Q: The target is a MucBP domain-containing protein from Lactobacillaceae, possibly just one domain of it: MEKGSVDVIYVDEHGNVLPGGDLTVVKDNVPVGESYSTTQKDFAGYTFVRMGTGSADVSGKVTPGTQHVIYVYSKNLDPVPEIKRGTVTVVYVDE

The starting nanobody, numbered sequentially along its chain, is: QVQLQESGGGLVQAGGSLRLSCAASGSIFRILDTDWDRQAPGKQRELVATINILGRTNYADSVKGRFTISRDNAKNTVYLQMNSLKPEDTAVYYCNAFAFIGFGGFDRYWGQGTQVTVSS

Folding the sequences together gives this model.
């Protein structure tokens, strides 16, 4: 193909899309060899961990087909909420 | 694991039509794109058509205007409608999908292929 596309998505380690991290088109059916770039985003309650296995480079040149740039985040451990009477506390465990 | 099963291949005369299907099953939680590739005997595999999760499509120049890729999300199936077939379209057609594999990672899964033969 003479054309290619690039998109970006922001997920946690379980493959869930972060709020505000839904797949976004960066380049749509543009000539192969066109430059593209993407940006790491900040998500409240999450920490960037790595690019996902299978991700395209954060910036580079468009290739045929679709390149997916995949930012992976880990959910921060929540502090234990202040106890209210009868409240159930949820504790998150990350790797 | 994602399993992909192609169907709809066969023998057809030049000028004819076929519709290929690619049914996805297994761990189909997140598929970012699905492609059709083809490989003719003695040639390199080439990308024919792609459809992404947003429904955007792209085609090889050699098939543009003749082939249409589409998706039925209710059936987890991607189709390739092939019209105005030429002997040059003779190949094994492979469905492949870029899908979640855990730990925020993705990889490409391939079907076993379906033969399309176009006679003159």
């Amino acid at each position: 193909m003479e054309k290619g596309s690039v998109d970006v998505i922001y997920v946690d380690e379980h493959g869930n899309v972060l709020p505000g991290g839904d797949l976004t088109v960066v380049k749509d059916n543009v000539p192969v060899g066109e430059s593209y770039s993407t940006t790491q985003k900040d998500f409240a309650g999450y920490t960037f961990v790595r690019m996902g296995t299978g991700s395209a480079d954060v910036s580079g040149k468009v290739t045929p087909g679709t390149q997916h740039v995949i930012y992976v985040y880990s959910k921060n451990l929540d502090p234990v909420p202040e106890i209210k009477r009868g409240t159930v506390t949820v504790v998150y465990v990350d790797e | 694991q994602v399993q992909l099963q192609e169907s709809g291949g066969g023998l057809v005369q030049a000028g004819g039509s076929l519709r290929l299907s690619c049914a996805a099953s297994g761990s189909i939680f997140r598929i970012l794109d699905t492609d059709w590739d083809r490989q003719a005997p003695g040639k390199q595999r080439e990308l024919v058509a792609t459809i992404n999760i947003l429904g955007r499509t792209n085609y090889a120049d050699s098939v543009k205007g003749r082939f249409t890729i589409s998706r039925d999300n209710a059936k987890n199936t991607v189709y390739l409608q092939m019209n105005s077939l030429k002997p040059e379209d003779t190949a094994v057609y492979y469905c492949n999908a870029f899908a979640f594999i855990g730990f925020g990672g993705f990889d490409r899964y391939w079907g076993q292929g379906t033969q399309v033969t176009v006679s003159s």

A: All the structures and binding outcomes here come from computation, and none has been measured.

Q: What happens with F100K and G105N, both in the nanobody's CDR3? F100 rests against target H14 and G15, while G105 only grazes target G52 and T53.

A: The pair is predicted to be very harmful, leaving no reliable bound structure. Lysine replaces a flat hydrophobic ring with a flexible, charged chain, and asparagine adds bulk where glycine may let the loop turn. Either could be responsible.

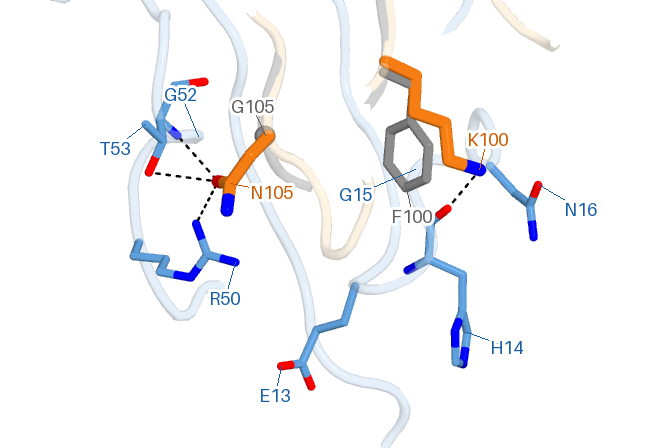
F100K and G105N near target E13 to N16, R50, G52 and T53, with old side chains in gray, new ones in orange and target residues in blue. Here and below, any dashes link polar atoms that lie close in one sampled model; the text counts only contacts that most of the models share.

Q: What about F29L with G105L? In CDR1, F29 lies against target G15, and G105 again sits at the edge of the interface.

A: This too is predicted to do great harm, and the model cannot settle on a placement. Leucine may cover the exposed backbone at G15 less well than a ring does, or it may crowd CDR3 at position 105. The parent remains the starting design.

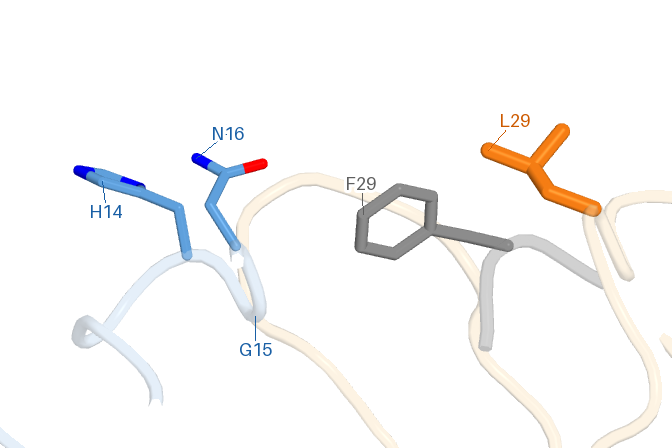
F29L overlaid on the parent's pose, beside target H14, G15 and N16.

Q: The next design combines T57L and F106Y. T57 in CDR2 has no lasting contact with the target. F106 in CDR3 leans on target I70 and forms a backbone hydrogen bond with target T53.

A: It is predicted to be harmful, though less severely. Y106 keeps the phenylalanine's contacts and L57 stays clear of the target, while nanobody R30 loses touch with target V17. The contacts do not reveal which change is costly.

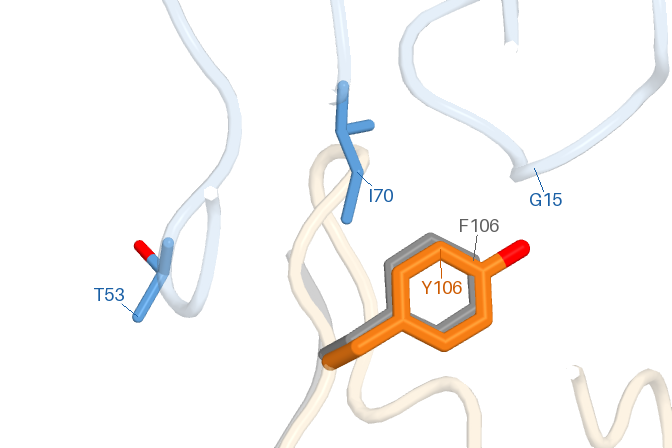
F106Y with target G15, T53 and I70.

Q: Suppose F29L, at the contact with target G15, is paired with G102N, where the CDR3 glycine just brushes target E13?

A: The prediction is that this is very harmful. Neither new residue holds a contact, and nanobody F103 loses its backbone hydrogen bonds to target E13 and R50. Glycine allows backbone angles that most residues find difficult, so G102N may reshape the loop tip, though F29L could contribute as well.

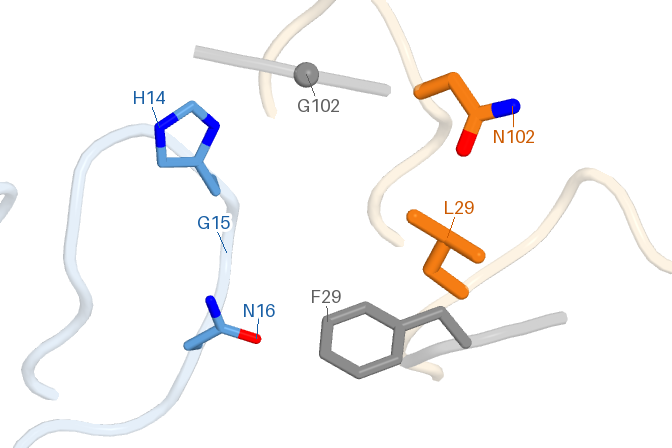
F29L and G102N, shown with target H14, G15 and N16.

Q: And D33Y alone? D33 in CDR1 sits against target H68 and hydrogen-bonds to it.

A: That single change is predicted to be highly harmful, with no dependable complex. A short carboxylate suits a histidine partner on a strand. Tyrosine's hydroxyl lies much farther out, so it probably cannot make the same bond, and its ring may not fit.

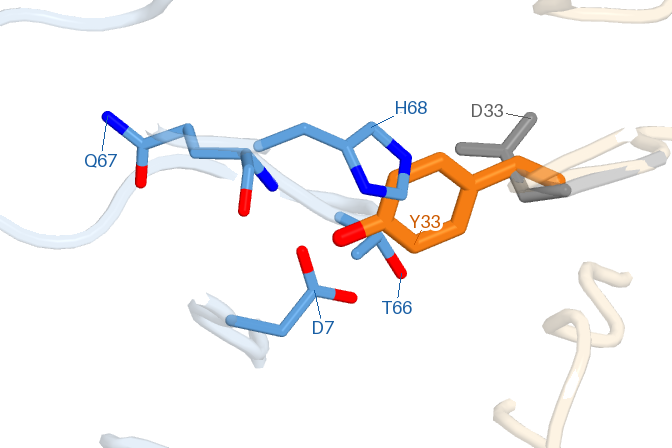
D33Y overlaid on the parent's pose, near target D7, T66, Q67 and H68.

Q: How do L54I and F103L fare? L54 in CDR2 touches target L23, and F103 in CDR3 uses its backbone to hydrogen-bond with target E13 and R50.

A: Together they are predicted to be helpful, and this design becomes the parent. I54 still meets L23, and L103 preserves the backbone bonds, which evidently need no aromatic ring. Elsewhere, nanobody L32 reaches target I70 and nanobody N58 gains a hydrogen bond to target D28. The interface may settle more snugly, but neither change can be credited alone.

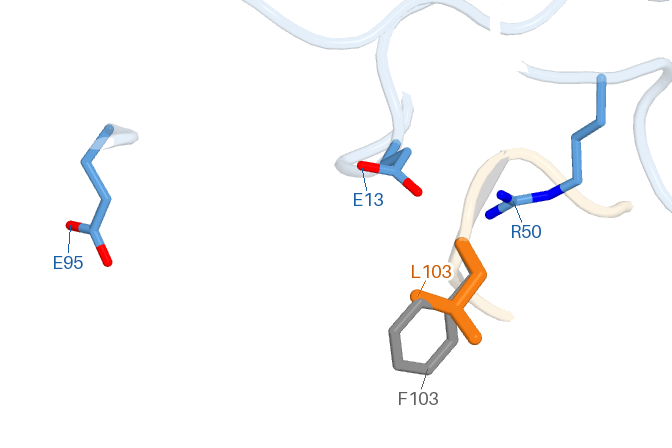
F103L with target E13, R50 and E95.

Q: From that parent, what do R30S and F106H do? R30 in CDR1 hydrogen-bonds to the backbone of target G15, and F106 contacts target T53 and I70.

A: They are predicted to be very harmful, and no trustworthy binding position emerges. Serine may be too short to reach G15, and histidine is a more polar neighbor for the hydrophobic I70. Their effects cannot be separated.

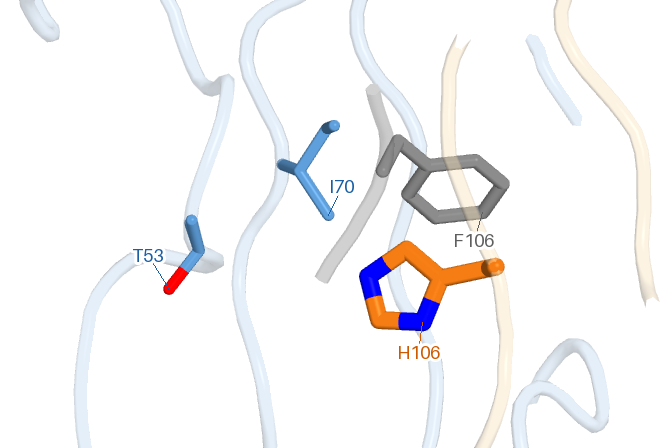
F106H overlaid on the parent's pose, next to target T53 and I70.

Q: What if that same phenylalanine, with its backbone bond to target T53 and its ring on target I70, is changed by F106W alone?

A: This is predicted to be harmless, about level with the parent, which is retained. Tryptophan covers target V11 as well as I70. However, the T53 bond disappears, as do the backbone bonds from nanobody L103 and G104 to target E13 and from L103 to target R50. Extra hydrophobic contact seems to offset the lost bonds.

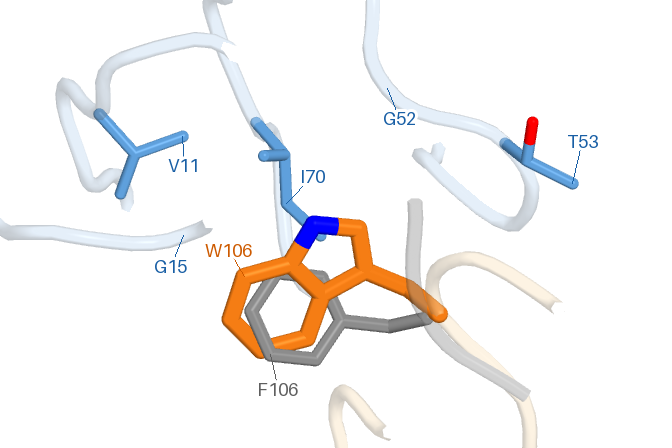
F106W among target V11, G15, G52, T53 and I70.

Q: F100Y adds only a hydroxyl to the ring lying against target H14 and G15. What follows?

A: The change is predicted to be severely harmful, and the nanobody can no longer be placed with confidence. There may be no room or hydrogen-bond partner for the hydroxyl. Along with the earlier lysine design, this suggests that the position prefers a nonpolar ring.

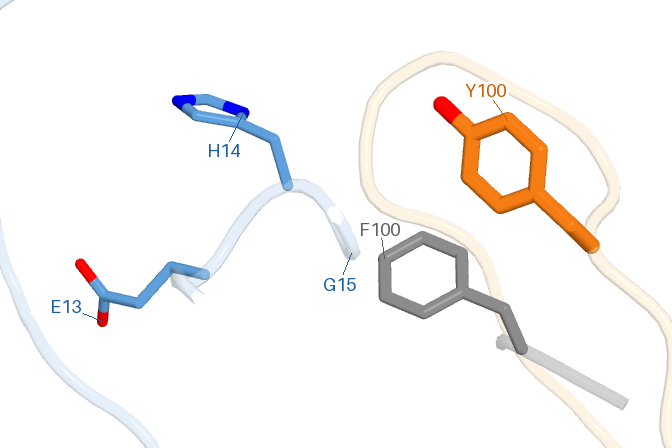
F100Y overlaid on the parent's pose, by target E13, H14 and G15.

Q: And F98Y, where the CDR3 ring nestles against target G54 and H68?

A: Here too the change is predicted to be very harmful, without a credible bound arrangement. The ring probably fits closely against the target, where a hydroxyl would clash or have to shed water without gaining a partner.

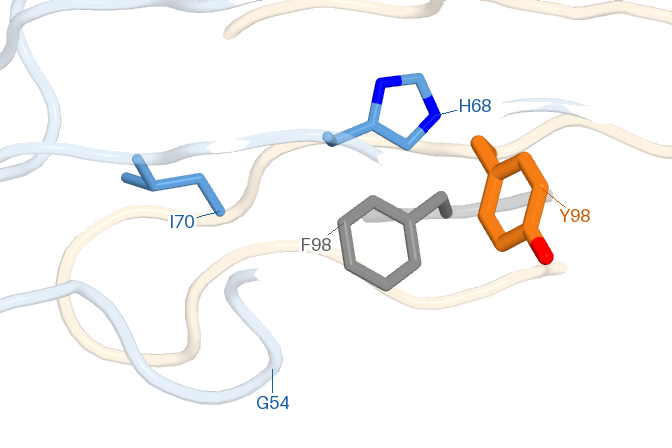
F98Y with target G54, H68 and I70.

Q: R56 in CDR2 forms a salt bridge with target D28. What does R56I do?

A: It is predicted to be harmful, though not drastically. Isoleucine makes only glancing contact with target V25 and D28. Being short and uncharged, it cannot pair with the aspartate, which is the likely cost.

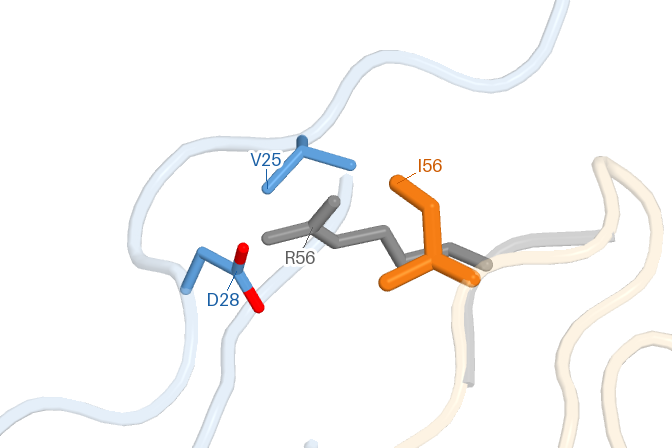
R56I beside target V25 and D28.

Q: What about F98Y together with G102A? These alter the ring on target G54 and H68 and the glycine that skims target E13.

A: The combination is predicted to be very harmful, again with no convincing complex. F98Y does that by itself, so alanine offers no rescue, and its own effect remains unknown.

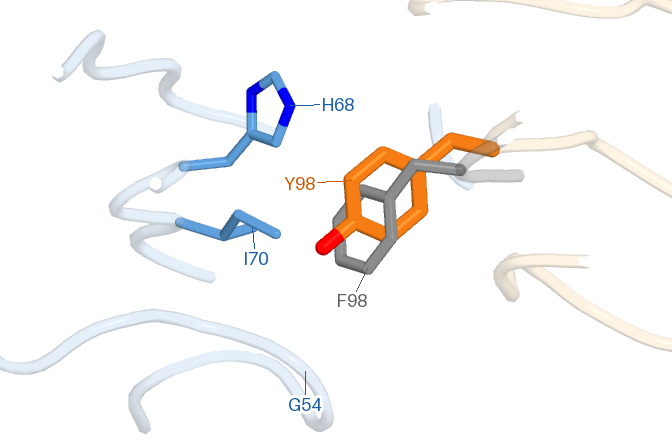
F98Y overlaid on the parent's pose, with target G54, H68 and I70.

Q: Another design joins L32F and F106Y. L32 in CDR1 fits against target I9, H68 and I70, and F106 shares I70 while bonding to target T53.

A: A large harmful effect is predicted, and the binding position becomes uncertain. Tyrosine at 106 keeps its contacts in an earlier design, which casts suspicion on a ring overfilling the leucine's space. That is tentative, since both enlarged side chains could crowd I70.

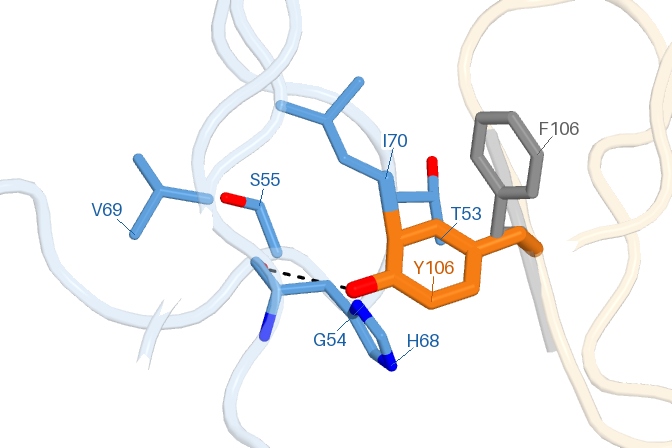
F106Y near target T53, G54, S55, H68, V69 and I70.

Q: How about I54V with G102N? I54 touches target L23, and G102 lightly meets target E13.

A: These are predicted to be very harmful. V54 still reaches L23 and nanobody R56 gains packing against target D28, but N102 has no stable contact. All the designs that replace G102 fare badly, hinting that the loop needs glycine, although each also carries another change.

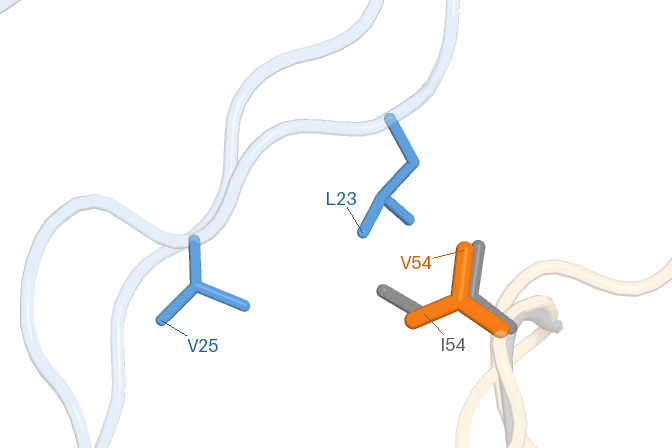
I54V with target L23 and V25.

Q: G104 in CDR3 forms a backbone hydrogen bond with target E13. What comes of G104E?

A: It is predicted to be strongly harmful. The glutamate does form a salt bridge with target R50, but its position's bond to E13 is lost, along with the backbone bonds from nanobody L103 to E13 and R50. Glycine probably permits the shape that aligns these backbones, and the new charge pair does not make up for it.

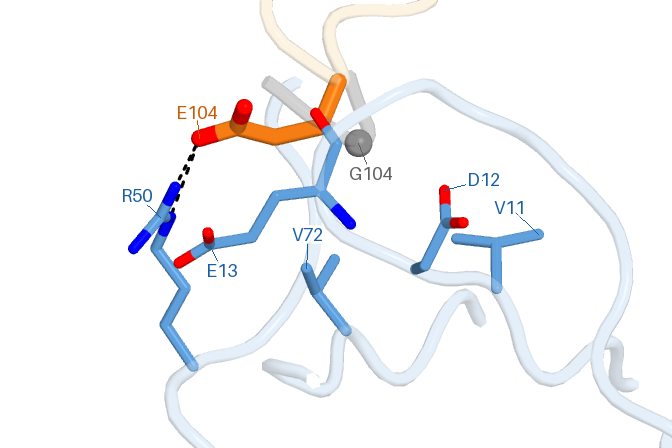
G104E among target V11, D12, E13, R50 and V72.

Q: What about I53R? This CDR2 isoleucine rests on target L23.

A: The change is predicted to be helpful, and it is carried forward into a new parent. Arginine keeps the L23 contact and adds a salt bridge with target D22. Its long carbon chain apparently does the isoleucine's job while its charged tip reaches the neighboring acid.

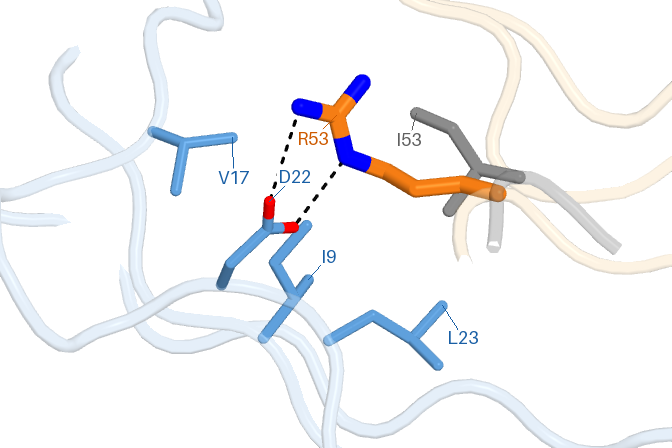
I53R with target I9, V17, D22 and L23.

Q: And R30N? In this parent, R30 lies against target G15 and hydrogen-bonds to target N16 and the backbone of target H14.

A: This is predicted to be helpful and is kept. N30 hydrogen-bonds to the backbone of G15, while nanobody F29 gains contact with target N16 and nanobody N52 with target L23. A compact amide may let CDR1 sit closer while still reaching the backbone, which serine may fail to do in the R30S and F106H design.

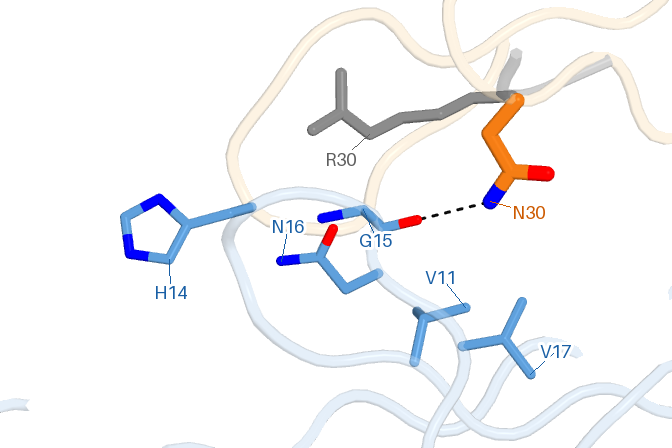
R30N beside target V11 and H14 to V17.

Q: Which design is best overall?

A: The one carrying R30N, I53R, L54I and F103L, which has a confidently modelled interface and is predicted to bind far better than the start: QVQLQESGGGLVQAGGSLRLSCAASGSIFNILDTDWDRQAPGKQRELVATINRIGRTNYADSVKGRFTISRDNAKNTVYLQMNSLKPEDTAVYYCNAFAFIGLGGFDRYWGQGTQVTVSS

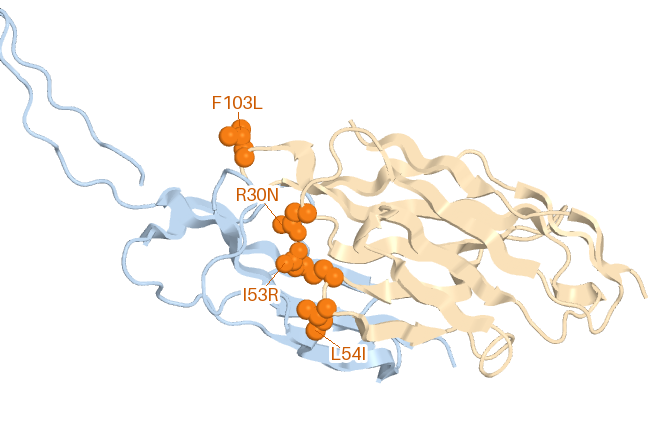
The final complex, with the target in pale blue, the nanobody in pale orange and side chains that differ from the start as orange spheres.

Q: What does this target want from a binder?

A: The predictions favor closely fitted hydrophobic side chains: phenylalanine at nanobody 98 against target G54 and H68, and at 100 against target H14 and G15. Less directly, they support L32 over target I9, H68 and I70, and F29 against target G15 and N16. Nanobody 106 suits phenylalanine or tryptophan on target I70, and 54 an aliphatic residue on target L23.

Among polar contacts, they favor nanobody D33 for target H68, N30 for the backbone of target G15, and arginines at 53 and 56 for target D22 and D28. The CDR3 tip bonds to target E13 and R50 through its backbone, with leucine accepted at 103 and glycine preferred at 104, and possibly at 102 and 105.

They argue against tyrosine at nanobody 33, 98 or 100, against removing the charge at 56, and against gaining a salt bridge at the expense of the CDR3 backbone's fit.